User: YwbE family protein ends in a glutamate, an acidic side chain right beside the chain's terminus. How does an antibody Fv engage that site?

Target: MAGQNRNEISPGQEVDIVLKQDQRSGKTTRGTVKDILTKSPNHPHGIKVRLQDGQVGRVKQIINE

Starting Fv: VH: QVQLVQSGAEVKKPGSSVKVSCKASGGNFEDTQTNWVRQAPGQGLEWMGGIVPVSGYTNYAQKFQGRVTITADKSTSTAYMELSSLRSEDTAVYYCARRLPLSPPNREVEQVWGQGTTVTVSS VL: QSVLTQPPSASGTPGQRVTISCSGSSSTIEEGNVNWYQQLPGTAPKLLIYDDNERASGVPDRFSGSKSGTSASLAISGLQSEDEADYYCAANDVNTNTRVFGGGIKLTVL

Predicted structure:
């Protein structure tokens, strides 16, 4: 699963995240990373980030387009 | 609006390096990723890597890891791709591209490509 | 070989509907987001479809994208002579966090 390693994520990247309310559905929210909230180098459910619009969730995919 | 203008064609010898520039105008250079894609004659598109100028974060295709360096100069709104240890199979057109995403919920997206830079590697 | 597989060519006649295919894997087509690009001869690629089925700015609605399992499709309805081009699918590989392209398909309008 993408987004499990902190060193792959940086402020300014475009990402798809899963908000807490969307964990069961798996619906994604697209945005630009502002802050990386997970401190550990890895997380099995994805690195937690805050988007520039303030939304918080775990990275599911990094957009390289 | 937003335009990407690349440096001119280059002829290089095997073993040398090339550095292609990509100058952005009419947009916000720092907030969006610049990607590099190449296309060998008669062949398909190949992603090389990209840079996020605000953080300096780079990501490279494994094939080019160790040979490619992508940088950005925020003061001139210019991204650069340098490919070292050139071989004849590196002969290609090199493109820069930027995706200009609109904020959700409007996900109508515009992507801008440079005009391409032909690099010919021959002895 | 390209990570994403496309047939090398396709053809159609003006007014017809044509479907262009792209095969990949669970880590690319199924789990990733699929984009489609049009490349006219001698020009840079142009984004047509992003996120599997969303049209990019200025792209007419006769272009549509869809995805099922590890396969994706670009459909062009009302085919026009200016649609003669190379078409590429692309996706992120979610296991490697890299971008991959299909080999491209040359569409001829007869």
């Amino acid at each position: 699963m993408a987004g499990q390693n902190r060193n792959e994520i940086s402020p300014g990247q475009e990402v798809d995240i899963v908000l807490k309310q969307d964990q069961r559905s798996g619906k994604t929210t697209r945005g630009t990373v502002k802050d990386i909230l997970t401190k550990s180098p890895n997380h099995p459910h994805g690195i937690k980030v805050r988007l520039q619009d303030g939304q918080v969730g775990r990275v599911k995919q990094i957009i390289n387009e | 609006q937003v335009q990407l203008v690349q440096s001119g064609a280059e002829v290089k010898k095997p073993g040398s390096s090339v550095k292609v520039s990509c100058k952005a105008s009419g947009g916000n250079f720092e907030d969006t990723q610049t990607n590099w894609v190449r296309q060998a004659p008669g062949q398909g598109l190949e992603w090389m890597g990209g840079i996020v100028p605000v953080s300096g974060y780079t990501n490279y295709a494994q094939k080019f890891q160790g040979r490619v360096t992508i940088t950005a100069d925020k003061s001139t709104s210019t991204a650069y791709m340098e490919l070292s240890s050139l071989r004849s199979e590196d002969t290609a057109v090199y493109y820069c591209a930027r995706r200009l995403p609109l904020s959700p919920p409007n996900r109508e997206v515009e992507q801008v490509w440079g005009q391409g830079t032909t690099v010919t590697v021959s002895s | 070989q390209s990570v994403l597989t496309q047939p090398p060519s396709a053809s159609g006649t003006p007014g017809q509907r044509v479907t262009i295919s792209c095969s990949g894997s669970s880590s690319t087509i199924e789990e990733g987001n699929v984009n489609w690009y049009q490349q006219l001869p001698g020009t840079a690629p142009k984004l047509l479809i992003y996120d599997d089925n969303e049209r990019a700015s200025g792209v007419p609605d006769r272009f549509s994208g869809s995805k099922s399992g590890t396969s994706a499709s670009l459909a062009i309805s009302g085919l026009q002579s200016e649609d003669e081009a190379d078409y590429y699918c692309a996706a992120n590989d979610v296991n490697t966090n890299t971008r991959v392209f299909g080999g491209g398909i040359k569409l001829t309008v007869l």

Advisor: That glutamate, target E65, forms a salt bridge with heavy-chain R99 and hydrogen bonds with N35 of both antibody chains. The heavy chain also covers target E8 to Q13. Numbering is sequential along each chain. All structures and binding outcomes here are computer predictions, not measurements.

User: What does light-chain N92L do?

Advisor: This CDR-L3 asparagine hydrogen-bonds to the target's I62 backbone and rests against N64. Predicted binding is sharply reduced from the start, which remains our reference. No reliable pose emerges, possibly because leucine cannot make that bond.

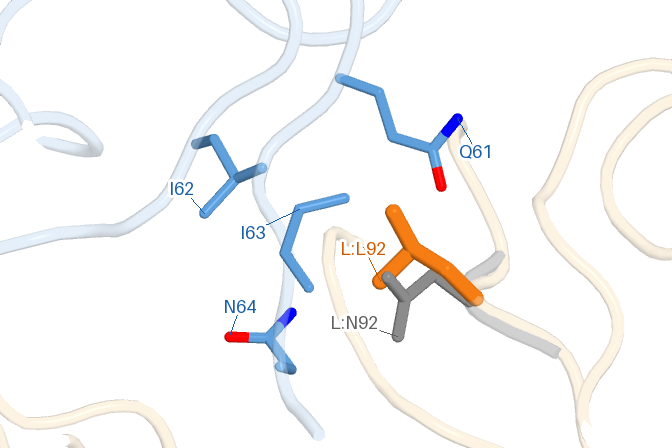
Light-chain N92L is overlaid on the reference pose near target Q61 to N64, with the old side chain gray, the new orange and the target blue. In every panel, a dashed line is a polar contact in that particular model; the text follows the consensus of the predictions, so the two can differ.

User: And heavy-chain N35T with light-chain D52N?

Advisor: The asparagine bonds to target E65's backbone, while the aspartate has no lasting contact. Predicted binding is improved, and this mutant becomes the reference. Threonine only grazes target N64 and E65, and light-chain N52 stays free, but heavy-chain Q33 and R99 gain contacts with the target's tail. Either change could be responsible.

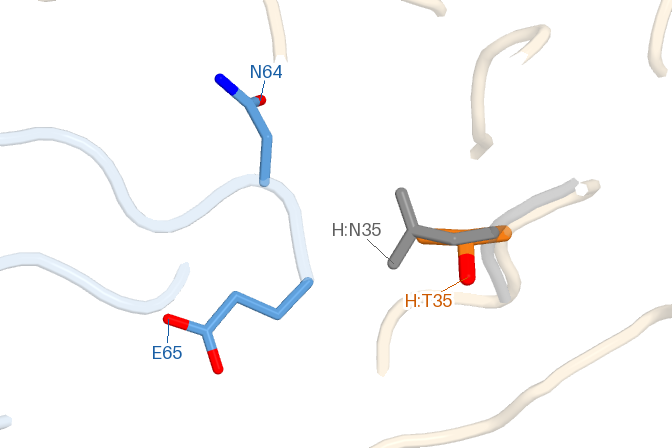
Heavy-chain N35T is shown beside target N64 and E65.

User: What about heavy-chain D31T/Y57T?

Advisor: The aspartate brushes target G12 and Q52; the CDR-H2 tyrosine lies across target E8, S10 and Q13. Predicted affinity is lower. Heavy-chain T57 hydrogen-bonds to target S10 but misses the other two, suggesting that the ring's breadth matters, though D31T may contribute.

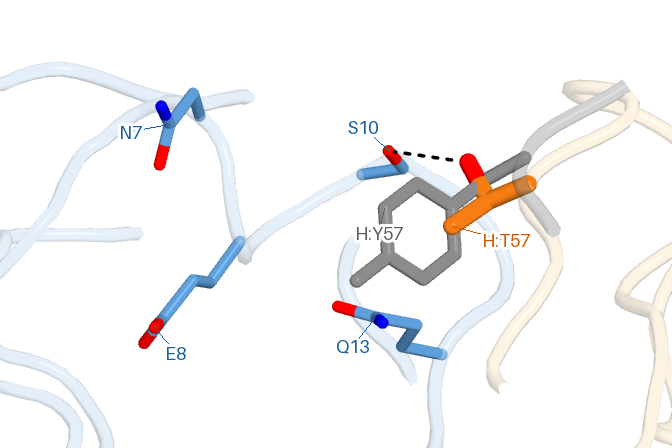
Heavy-chain Y57T is shown with target N7, E8, S10 and Q13.

User: Heavy-chain T35S with light-chain N95R?

Advisor: The threonine lightly touches target N64 and E65, and the asparagine skims target M1. The pair is expected to hurt. Serine bonds to E65's backbone and arginine finds no steady partner, while heavy-chain R99 leaves target I63. An added hydrogen bond apparently need not mean a better fit.

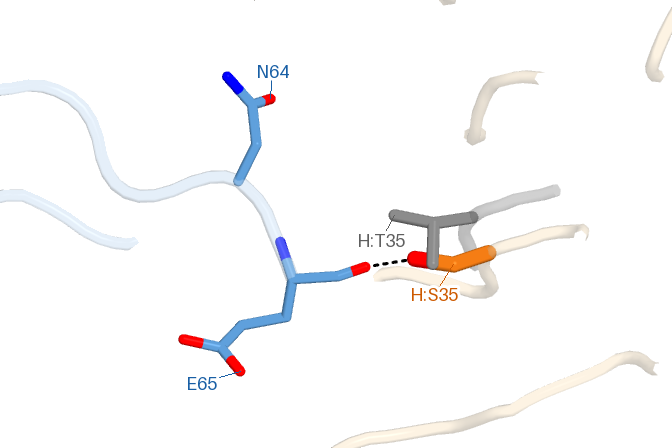
Heavy-chain T35S appears beside target N64 and E65.

User: How does light-chain E30G fare?

Advisor: This CDR-L1 glutamate has no stable target contact. The change is predicted to strengthen binding and joins the reference. Glycine makes no contact either, although heavy-chain S55 gains a bond to target S10. Altered charge or loop flexibility might help; the local contacts don't explain it.

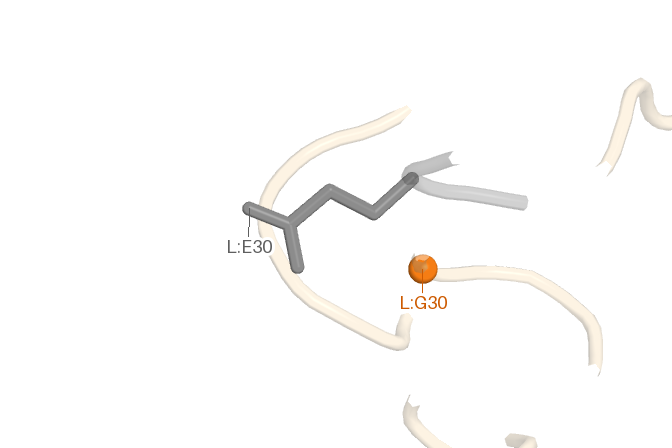
Light-chain E30G is shown with no target residue nearby.

User: Heavy-chain Q33K/Q111N?

Advisor: Heavy-chain Q33 bonds to the target's I63 backbone and leans on N64, while Q111 grazes target E65. Predicted affinity is much lower. The pose shifts, lysine only skims the tail, and asparagine has no steady contact. Losing the backbone bond is a plausible cause, though not isolated.

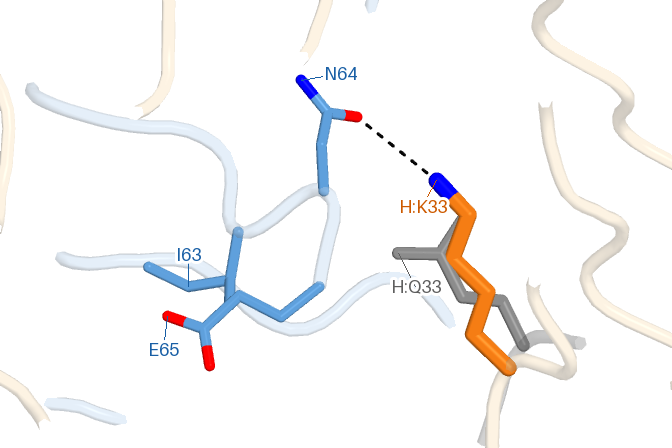
Heavy-chain Q33K appears with target I63, N64 and E65.

User: And heavy-chain Y57N/Q111F?

Advisor: The tyrosine covers target S10 and Q13, and the glutamine just reaches target E65. Predicted binding is greatly reduced, with no dependable pose. Lost aromatic packing, added bulk in CDR-H3, or both could explain it.

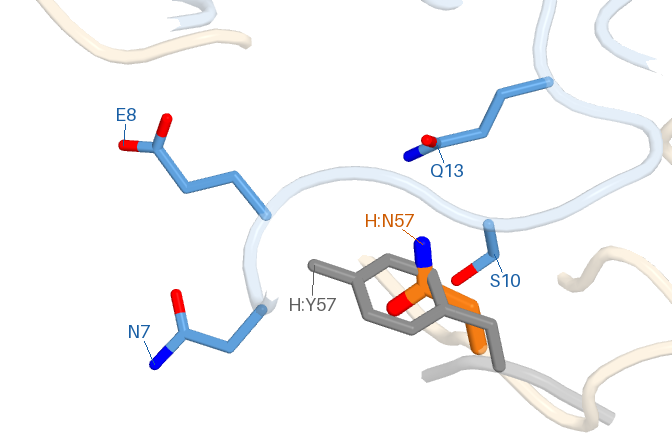
Heavy-chain Y57N is shown with target N7, E8, S10 and Q13.

User: What happens with light-chain E31G/V94T?

Advisor: The glutamate's backbone bonds to target Q61, and the valine sits against target A2. Predicted affinity is higher, so both changes enter the reference. Glycine keeps the bond, which needs no side chain, and threonine touches target M1 as well as A2. Either the extra packing or the lost charge may help.

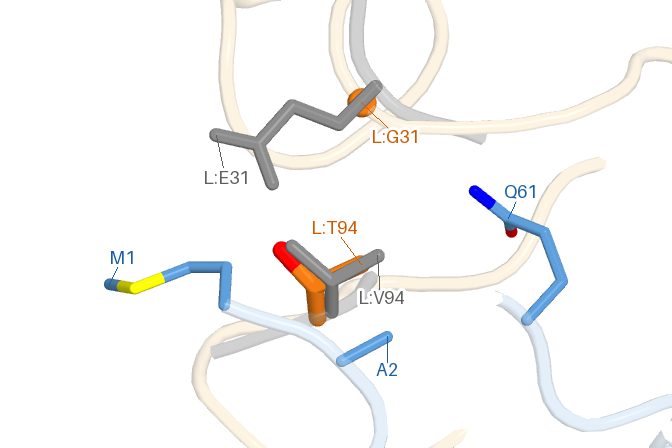
Light-chain E31G/V94T appears with target M1, A2 and Q61.

User: Light-chain T98Y/R99K?

Advisor: The threonine brushes target N64; the arginine lies against target N64 and E65, forming a salt bridge with the latter. This mutant is predicted to weaken binding severely. Its pose is uncertain. Lysine keeps the charge, so arginine's shape may matter, or tyrosine may crowd CDR-L3.

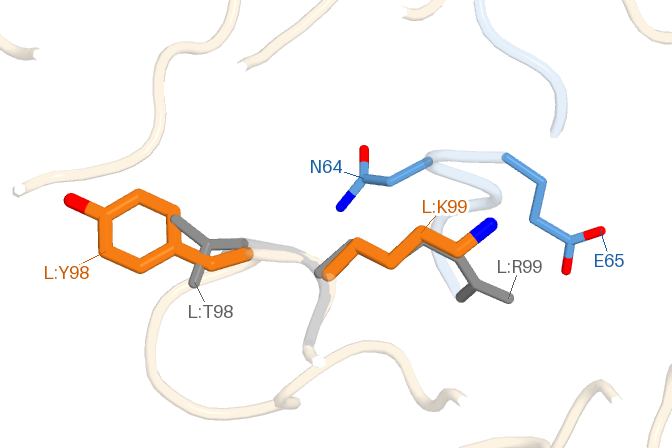
Light-chain T98Y/R99K is overlaid on the reference pose beside target N64 and E65.

User: What about heavy-chain S55L?

Advisor: This CDR-H2 serine hydrogen-bonds to target S10 and the P11 backbone. Predicted binding is strongly reduced, and no convincing pose remains. Leucine has no hydroxyl and is probably too large to sit so close to that loop.

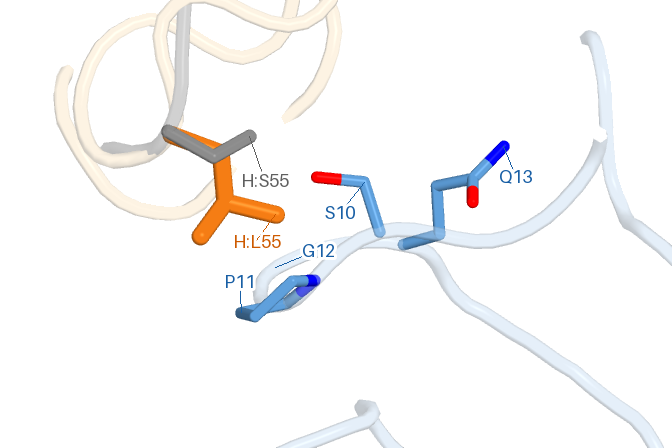
Heavy-chain S55L is overlaid on the reference pose near target S10 to Q13.

User: And nearby, heavy-chain V52H?

Advisor: The valine rests on target G12. Predicted binding is essentially unchanged, and the reference keeps valine. In a shifted pose, histidine bonds to target T32 and heavy-chain Q33 to target E14, while heavy-chain S55 and Y57 lose hydrogen bonds. Gains and losses seem to cancel.

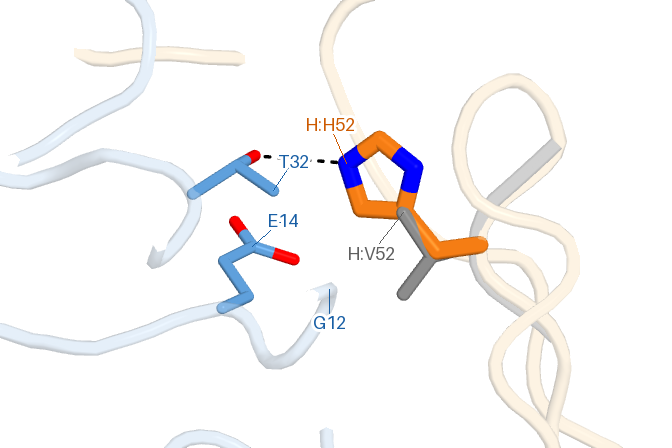
Heavy-chain V52H appears near target G12, E14 and T32, with the reference overlaid on the new pose.

User: Light-chain N35D/D51N?

Advisor: The asparagine bonds to target E65; the aspartate pairs with target R30 but also lies near E65. The swap is expected to hurt badly. Light-chain D35 takes over the salt bridge, N51 bonds to target T28, and heavy-chain S55 loses both hydrogen bonds. Replacing E65's bonding partner with a like charge may be the cost.

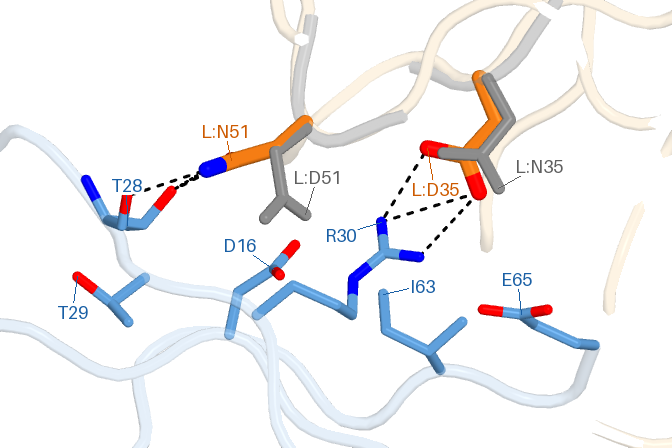
Light-chain N35D/D51N appears near target T28, R30 and E65, with the reference overlaid on the new pose.

User: What does heavy-chain E30G do?

Advisor: This CDR-H1 glutamate has no persistent target partner. Predicted binding is improved, making this the reference. Glycine adds no contact, and heavy-chain R99 loses packing against target E14, so the contacts offer no explanation. Weaker repulsion from the site's acidic residues is one possibility.

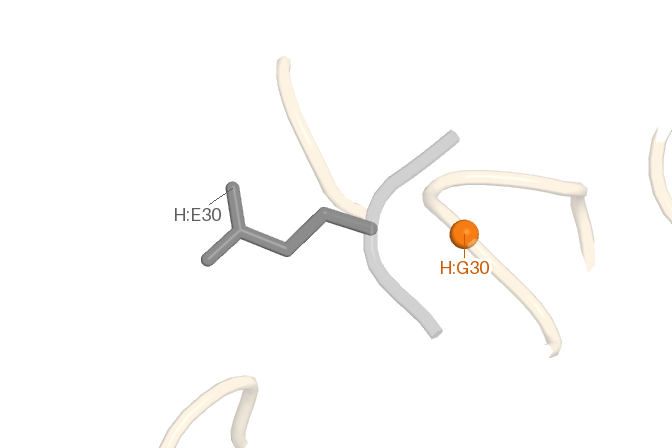
Heavy-chain E30G appears with the reference overlaid on the new pose and no target residue nearby.

User: Light-chain N35Q/R99E?

Advisor: The asparagine bonds to target E65, and the arginine lies along target N64 and E65. Predicted affinity is far lower. Both replacements still touch E65, but the hydrogen bond is gone and an acid now faces an acid, each probably unfavorable.

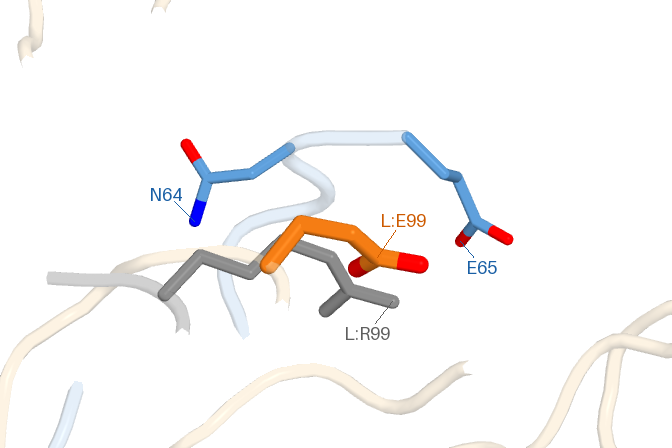
Light-chain R99E is shown beside target N64 and E65.

User: How about light-chain N33F/N92L?

Advisor: The first asparagine skims target D16, R30 and Q61; the second holds target I62's backbone and touches N64. The pair is predicted to weaken binding greatly, and its placement is unresolved. N92L does likewise alone in the starting Fv, so this says little about phenylalanine.

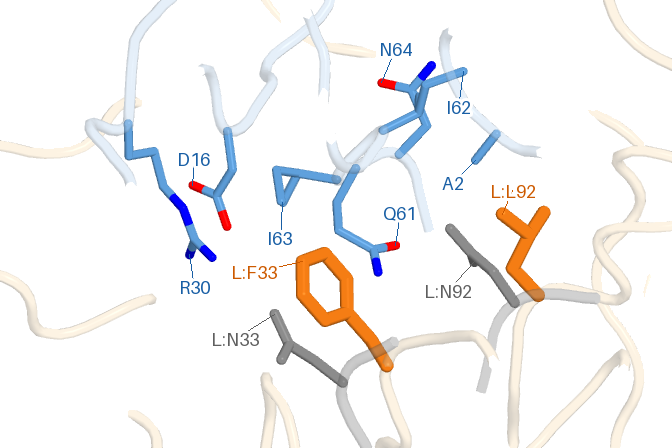
Light-chain N33F/N92L appears with target D16, R30 and Q61 to N64.

User: And light-chain N92D?

Advisor: The same contacts with target I62 and N64 are involved. Predicted binding is heavily reduced. Aspartate bonds to N64 instead and sits near target E65's negative charge. Taken with leucine, this suggests the position needs a hydrogen-bond donor, which neither replacement side chain supplies.

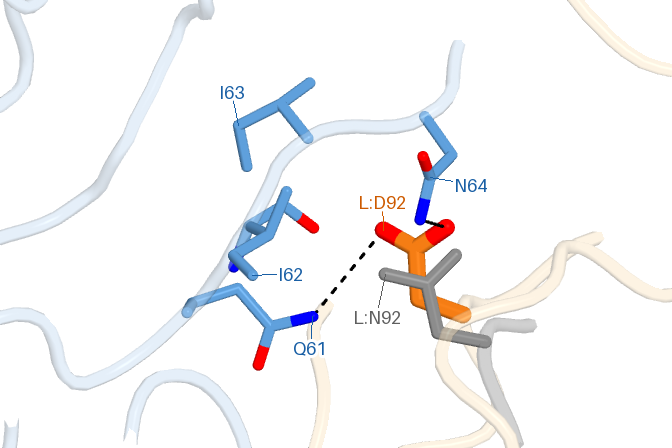
Light-chain N92D is shown with target Q61 to N64.

User: Which design ranks highest overall?

Advisor: The one carrying heavy-chain E30G/N35T and light-chain E30G/E31G/D52N/V94T. Its predicted affinity is far higher than the start's, and its interface is confidently modelled.

Its sequence: VH: QVQLVQSGAEVKKPGSSVKVSCKASGGNFGDTQTTWVRQAPGQGLEWMGGIVPVSGYTNYAQKFQGRVTITADKSTSTAYMELSSLRSEDTAVYYCARRLPLSPPNREVEQVWGQGTTVTVSS VL: QSVLTQPPSASGTPGQRVTISCSGSSSTIGGGNVNWYQQLPGTAPKLLIYDNNERASGVPDRFSGSKSGTSASLAISGLQSEDEADYYCAANDTNTNTRVFGGGIKLTVL

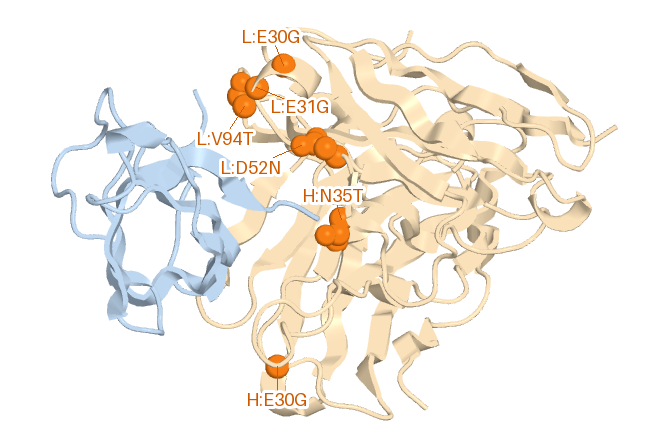
The whole complex shows the target in pale blue and the Fv in pale orange, with changed side chains as orange spheres.

User: So what does this target want from a binder?

Advisor: The predictions favor neutral hydrogen-bond donors along the backbone of its tail: light-chain N92 at target I62, heavy-chain Q33 at target I63 and heavy-chain T35 at target E65. Around E65, they favor light-chain N35's amide and R99 of both chains, with light-chain D51 pairing with target R30. Along target N7 to Q13, they favor a small hydroxyl at heavy-chain 55 and, less certainly, a broad ring at heavy-chain 57.

They disfavor new acids beside target E65 and leucine in place of the donors at light-chain 92 or heavy-chain 55. Outside the contact surface, glycine in place of glutamate at position 30 of either antibody chain is expected to help.